# Shaping a minibinder interface against MsrB

The target is peptide methionine sulfoxide reductase MsrB.

Target sequence: MSDLTSPKVNKSDADWREQLTPEQYHILREHGTERPFTGPYWNSTEKGLYRCAACDEPLFLSDTKFDAGCGWPSYFEPVKPGAVTEHRDSTHGMVRTEIRCANCGGHLGHVFPDGPPPTGLRYCINGHSMVFEPV

Starting minibinder: GRLRRQRQRHQQGRRLQYGPLTREQRQKISAEALVAVIAILKAPDSSSEANIKKLDALLEEMMELLDYDIDPAIAEFLNHVMDKIEDKLDAHDQ

Every structure and every effect on binding described here is computed rather than measured.

## The faces of binder helices 2 and 4

The first candidate gives the binder lysine in place of Arg23, methionine in place of Ile38, valine in place of Ile74 and aspartate in place of Phe77. It ranks far worse than the starting design, which remains the template. In that design, Arg23 forms a salt bridge with the target's Glu77, Ile38 rests on target Leu49, Glu133 and Val135, and Ile74 grazes target Asp63. Phe77 lies against target Lys47, Leu61, Asp63 and Val135. A negative charge probably suits that partly nonpolar site poorly, but the candidate cannot be placed reliably on MsrB, and no single substitution can be blamed.

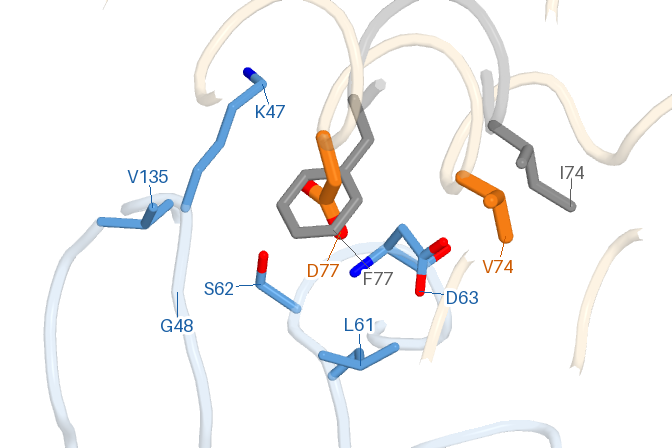
Aspartate in place of Phe77 and valine in place of Ile74, overlaid on the template's pose, with old side chains gray, new ones orange and target residues, including Lys47, Leu61, Asp63 and Val135, blue. Each close-up shows one of several predicted models, with close polar atoms joined by dashes; the text goes by what most predictions agree on, which may be fewer bonds.

Threonine in place of Lys28, on helix 2, is predicted to bind better and enters the template. The lysine has no lasting contact, and threonine only brushes the target's Lys80 and Pro81. The benefit may be indirect: binder Gln27 gains a hydrogen bond to target Glu77, and binder Glu32 a salt bridge with target Lys80.

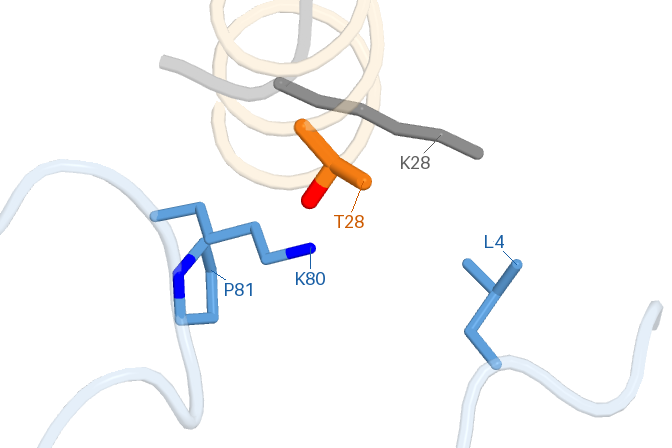
Threonine in place of Lys28, with target Leu4, Lys80 and Pro81.

With methionine in place of Ile74, on helix 4, the candidate comes out far ahead in the prediction and becomes the template. Isoleucine makes no consistent contact here, whereas the longer, flexible methionine reaches the target's Asp63. Binder Gln27 moves its hydrogen bond from target Glu77 to Asp63, and binder Glu76 settles against target Lys47, suggesting a better fit across both helices.

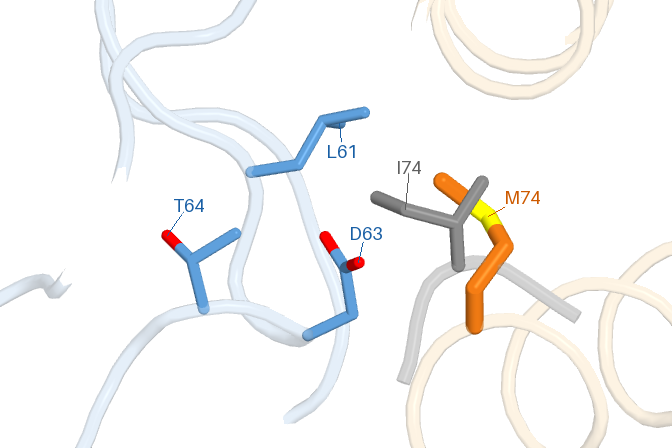
Methionine in place of Ile74, with target Leu61, Asp63 and Thr64.

## Around the target's Asp63 and Glu77

Aspartate in place of Glu76 is predicted to weaken binding. Glutamate forms a salt bridge with the target's Lys47, while the shorter aspartate loses it and sits near target Asp63, where like charges probably repel.

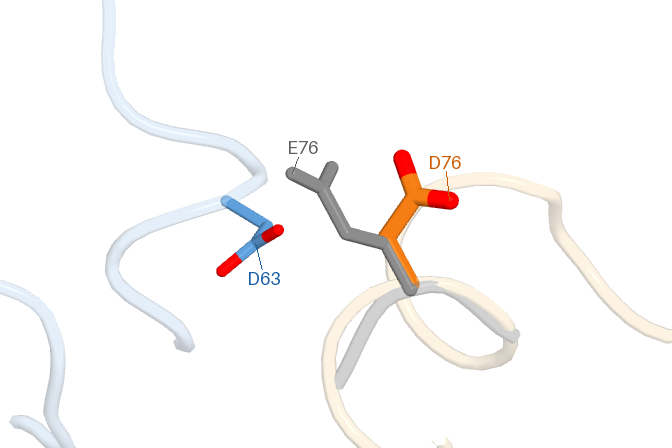
Aspartate in place of Glu76 beside target Asp63, with the template overlaid on the new pose.

The next candidate alters helix 2 with histidine in place of Arg23, valine in place of Ala31, alanine in place of Leu34 and phenylalanine in place of Leu41. It ranks far worse. Arginine's salt bridge to target Glu77 becomes a hydrogen bond, and position 34 loses target Leu61, although Val31 now reaches it. Phe41 finds no stable partner. Either loss could matter, but their effects cannot be separated.

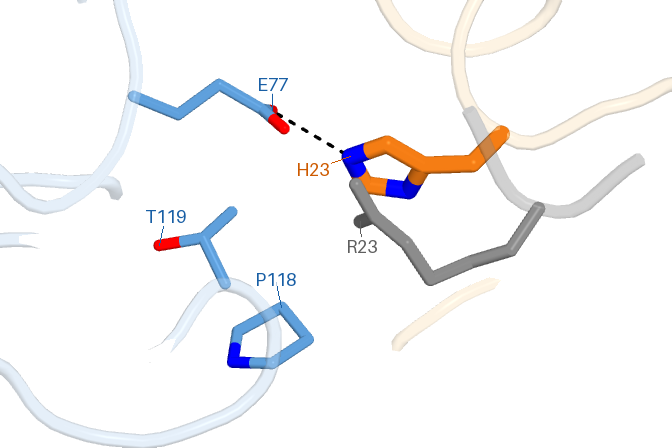
Histidine in place of Arg23, with target Glu77, Pro118 and Thr119.

Combining tyrosine in place of Gln27, arginine in place of Thr28, threonine in place of Ala31 and glutamate in place of Ala73 is computed to be highly unfavorable. Tyrosine spreads over the target's Glu77, Val79, Lys80 and Pro81 but gives up glutamine's hydrogen bond to target Asp63. Binder Met74 also leaves that aspartate, and Glu73 only skims it. Loosening around Asp63 may outweigh the new contacts.

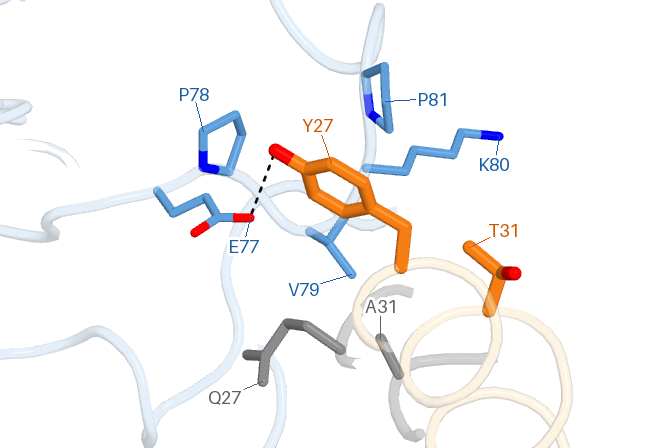
Tyrosine in place of Gln27 and threonine in place of Ala31 beside target Glu77 through Pro81, with the template overlaid on the new pose.

## Beside the target's Val135 and Pro81

Glutamine in place of His80, on helix 4, is predicted to bind far worse. Histidine lies against the target's Lys47 and Val135 and hydrogen-bonds to the valine's backbone. Glutamine keeps only the contact with Lys47.

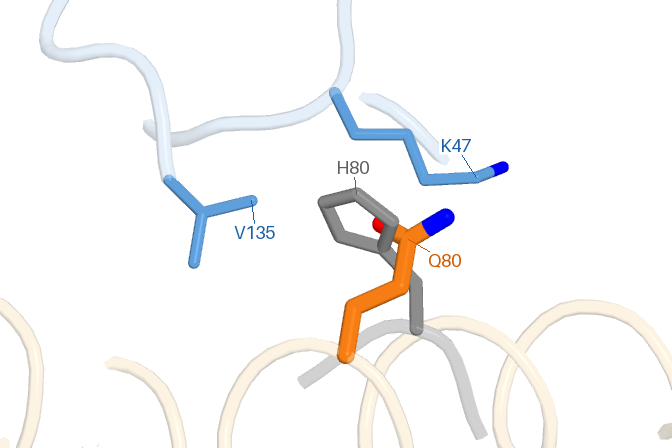
Glutamine in place of His80, with target Lys47 and Val135.

Tyrosine in place of His80 ranks about level with the template, which keeps its histidine. Tyrosine loses the backbone hydrogen bond but still touches both target Lys47 and Val135. Set beside the glutamine result, this suggests that a ring covering these residues matters more than the hydrogen bond.

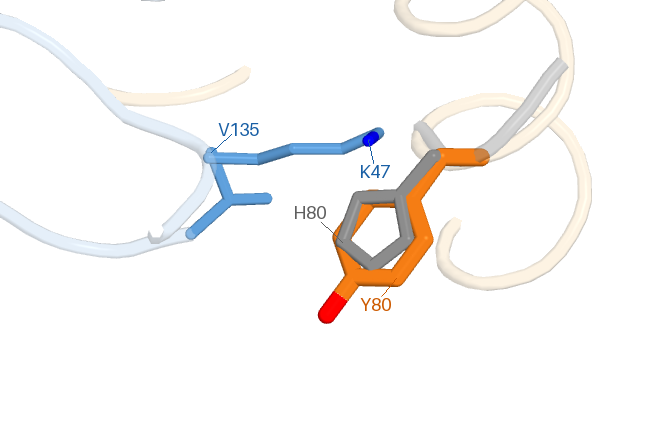
Tyrosine in place of His80, with target Lys47 and Val135.

Back on helix 2, histidine in place of Thr28 falls far behind in the prediction. Threonine's faint touch on the target's Pro81 disappears, but so small a change in contacts does not explain the result.

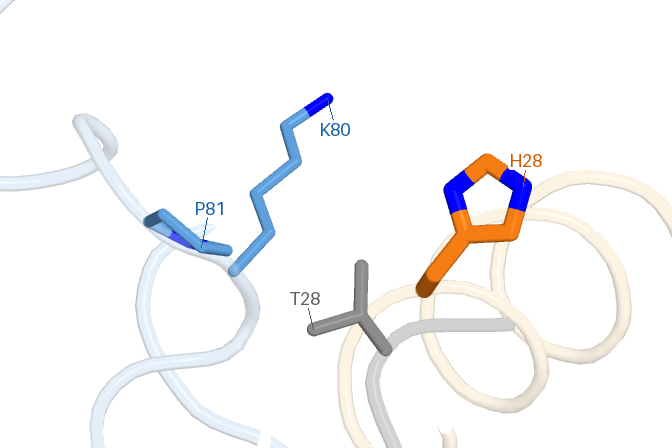
Histidine in place of Thr28, with target Lys80 and Pro81.

## The surface around the target's Leu61

Methionine in place of Phe77 is predicted to weaken binding greatly. The ring spans the target's Lys47, Gly48, Leu61, Asp63 and Val135, whereas methionine retains only Asp63. Being nonpolar is apparently not enough at this position.

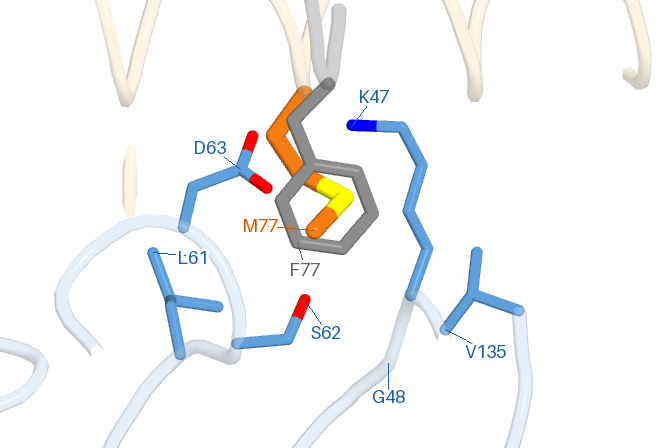
Methionine in place of Phe77, with target Lys47, Gly48, Leu61, Asp63 and Val135.

A candidate with leucine in place of Ala31, glutamate in place of Asp56, proline in place of Asp71 and phenylalanine in place of His80 ranks far worse. Leucine keeps alanine's contact with target Val79 and adds Pro58 and Lys80, while Glu56 in helix 3 and Pro71 in a loop hold no lasting contacts. Phe80 preserves histidine's packing without its hydrogen bond. Binder Gln27, Ala73 and Met74 all lose target Asp63, a possibly costly shift that cannot be traced to one substitution.

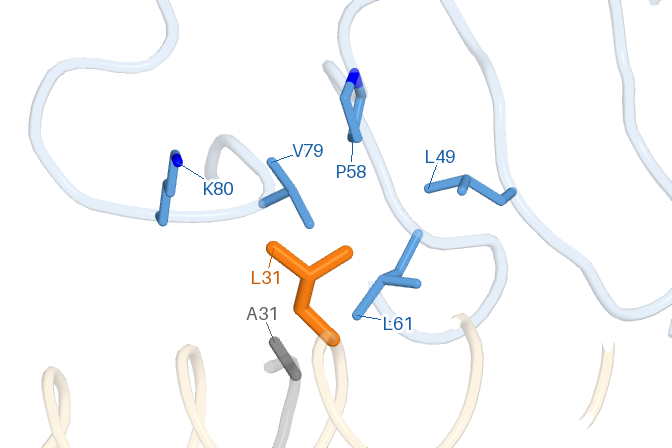
Leucine in place of Ala31, with target Leu49, Pro58, Leu61, Val79 and Lys80.

Isoleucine in place of Arg23, tryptophan in place of Thr28, isoleucine in place of Phe77 and aspartate in place of Val81 together come out far behind in the prediction. No dependable arrangement of the complex emerges. Plausible causes include removing the ring at 77, losing arginine's salt bridge to target Glu77, and putting a charge where Val81 meets the target's nonpolar Val135.

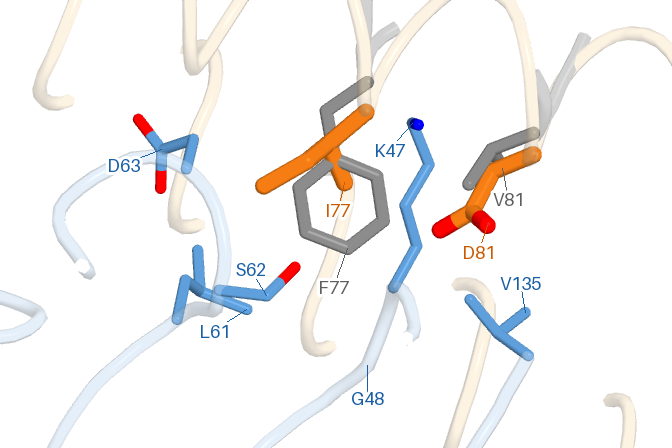
Isoleucine in place of Phe77 and aspartate in place of Val81, overlaid on the template's pose, with target Lys47, Leu61, Asp63 and Val135.

Phenylalanine in place of Ala73, on helix 4, is computed to be unfavorable. Both side chains rest on the target's Asp63, so the added bulk finds no new partner. The contacts leave the decline unexplained.

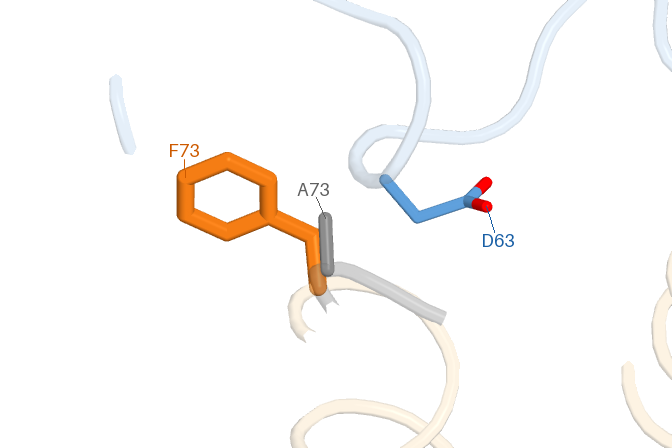
Phenylalanine in place of Ala73, with target Asp63.

## Along the target's C-terminus

Methionine in place of Lys42, on helix 2, ranks far worse. Lysine lies along the target's Glu133 and hydrogen-bonds to the backbone of Pro134, whereas the methionine candidate has no trustworthy placement. Methionine offers similar length without the charged amino group, so that group probably helps locate the helix.

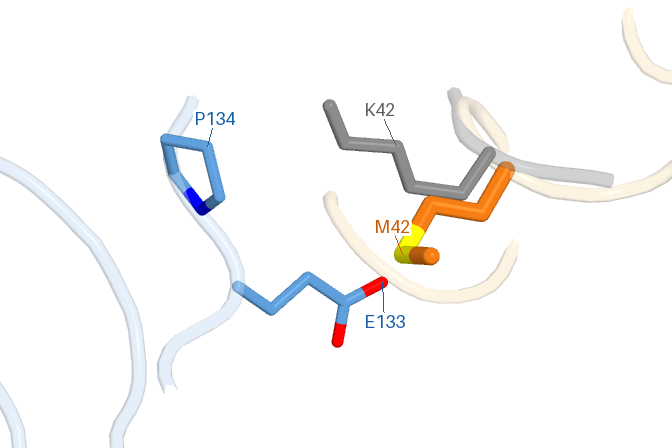
Methionine in place of Lys42, overlaid on the template's pose, with target Glu133 and Pro134.

With histidine in place of Phe77, the design is predicted to bind much worse. Histidine keeps most of phenylalanine's neighbors and adds a hydrogen bond to target Asp63, but loses target Leu61. Binder His80 also lets go of target Val135. Methionine at 77 likewise misses Leu61, which suggests that reaching this leucine matters.

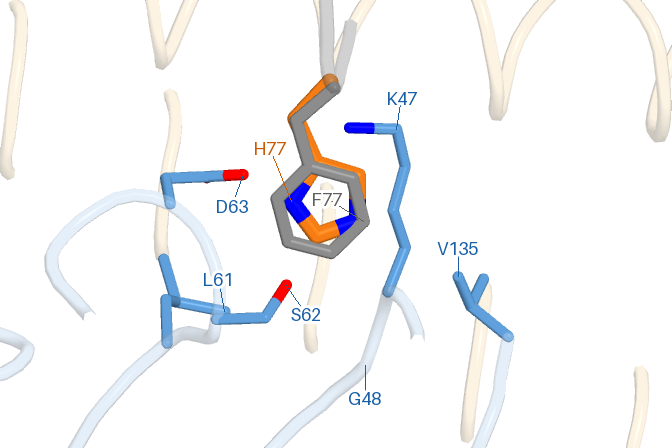
Histidine in place of Phe77, with target Lys47, Gly48, Leu61, Asp63 and Val135.

Glutamate in place of Phe77 is computed to be strongly unfavorable. The complex cannot be modelled with confidence, so the new contacts are unknown. The substitution presumably strips nonpolar cover from the target's Leu61 and Val135 while bringing a negative charge toward its Asp63.

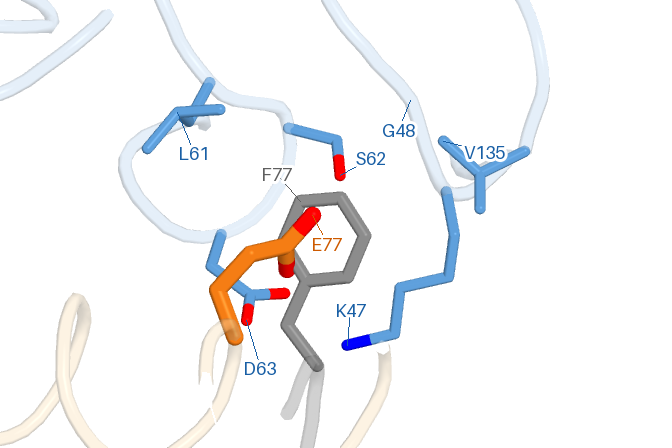
Glutamate in place of Phe77, overlaid on the template's pose, with target Lys47, Leu61, Asp63 and Val135.

## Near the target's Arg51 and Asp63

Glutamate in place of Val35, on helix 2, lands far behind in the prediction. Valine sits against the target's Leu49 and Pro58. Glutamate keeps Pro58 and forms a salt bridge with target Arg51, but loses Leu49, while binder Gln27 and Met74 release target Asp63. The new charge pair apparently cannot repay those losses.

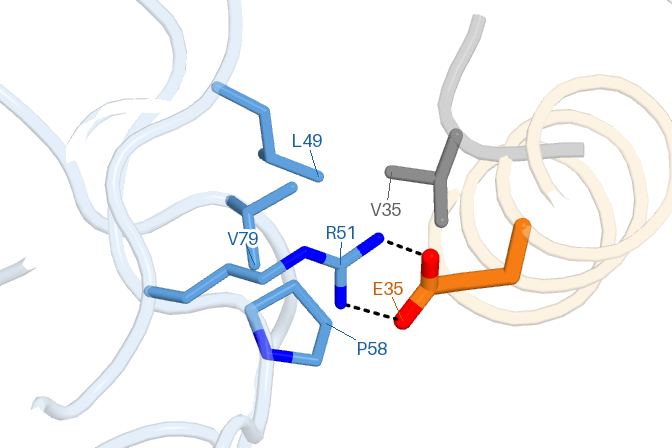
Glutamate in place of Val35, with target Leu49, Arg51, Pro58 and Val79.

Another candidate combines alanine in place of Glu24, isoleucine in place of Leu34, proline in place of Asp71 and serine in place of Glu76. It is predicted to strengthen binding and becomes the template. Serine trades glutamate's salt bridge with target Lys47 for a hydrogen bond to target Asp63. Proline rests on target Glu77, whereas aspartate only grazes target Phe76 and Pro118. Ala24 and Ile34 lightly touch target Pro81 and Leu61, respectively. Removing negative charges near acidic target residues may help, though no substitution can be credited alone.

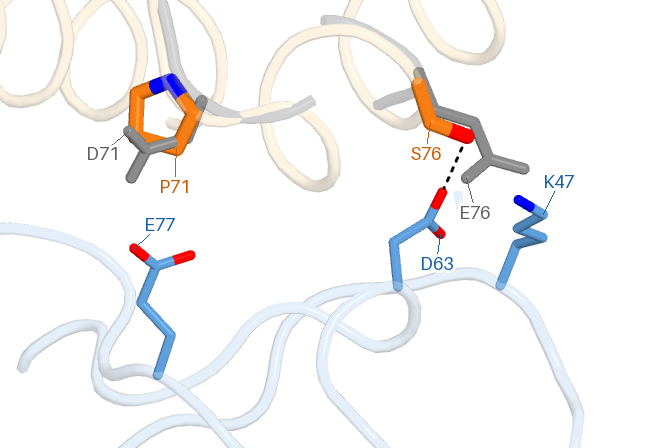
Serine in place of Glu76 and proline in place of Asp71 near target Lys47, Asp63 and Glu77, with the previous template overlaid on the new pose.

## The whole interface

The best design carries Ala24, Thr28, Ile34, Pro71, Met74 and Ser76. It ranks far better than the start, and its interface is predicted with confidence.

Final minibinder: GRLRRQRQRHQQGRRLQYGPLTRAQRQTISAEAIVAVIAILKAPDSSSEANIKKLDALLEEMMELLDYDIPPAMASFLNHVMDKIEDKLDAHDQ

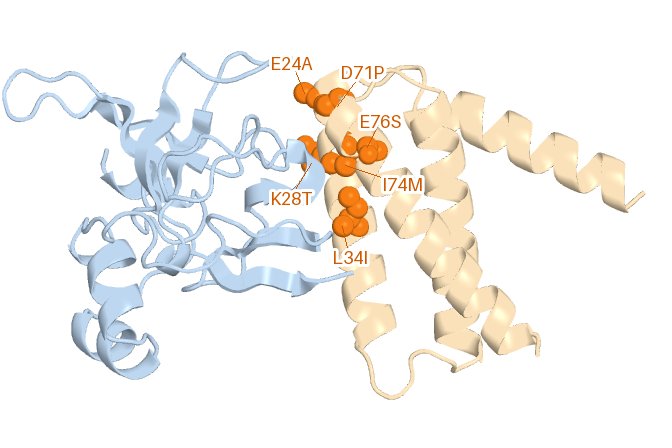
The final complex, with the target pale blue, the binder pale orange and side chains that differ from the start as orange spheres.

On binder helix 4, the predictions favor phenylalanine at 77, covering the target's Gly48, Leu61, Asp63 and Val135, and histidine or tyrosine at 80, against target Lys47 and Val135. They prefer a small alanine at 73 and a flexible methionine at 74, which in the final complex rests on target Leu61. Serine at 76 and proline in the preceding loop at 71 are supported only as part of a group.

On helix 2, the favored design uses Gln27 to hydrogen-bond to the backbone of target Pro78 and Val79, with compact residues at 28 and 31. Nonpolar Val35 meets target Pro58, Ile38 covers target Leu49 and Val135, and positively charged Lys42 pairs with target Glu133.

The predictions disfavor acidic side chains close to the target's Asp63, charges replacing nonpolar packing at binder positions 35 and 77, larger side chains at 28 and 73, and removal of the amino group at 42.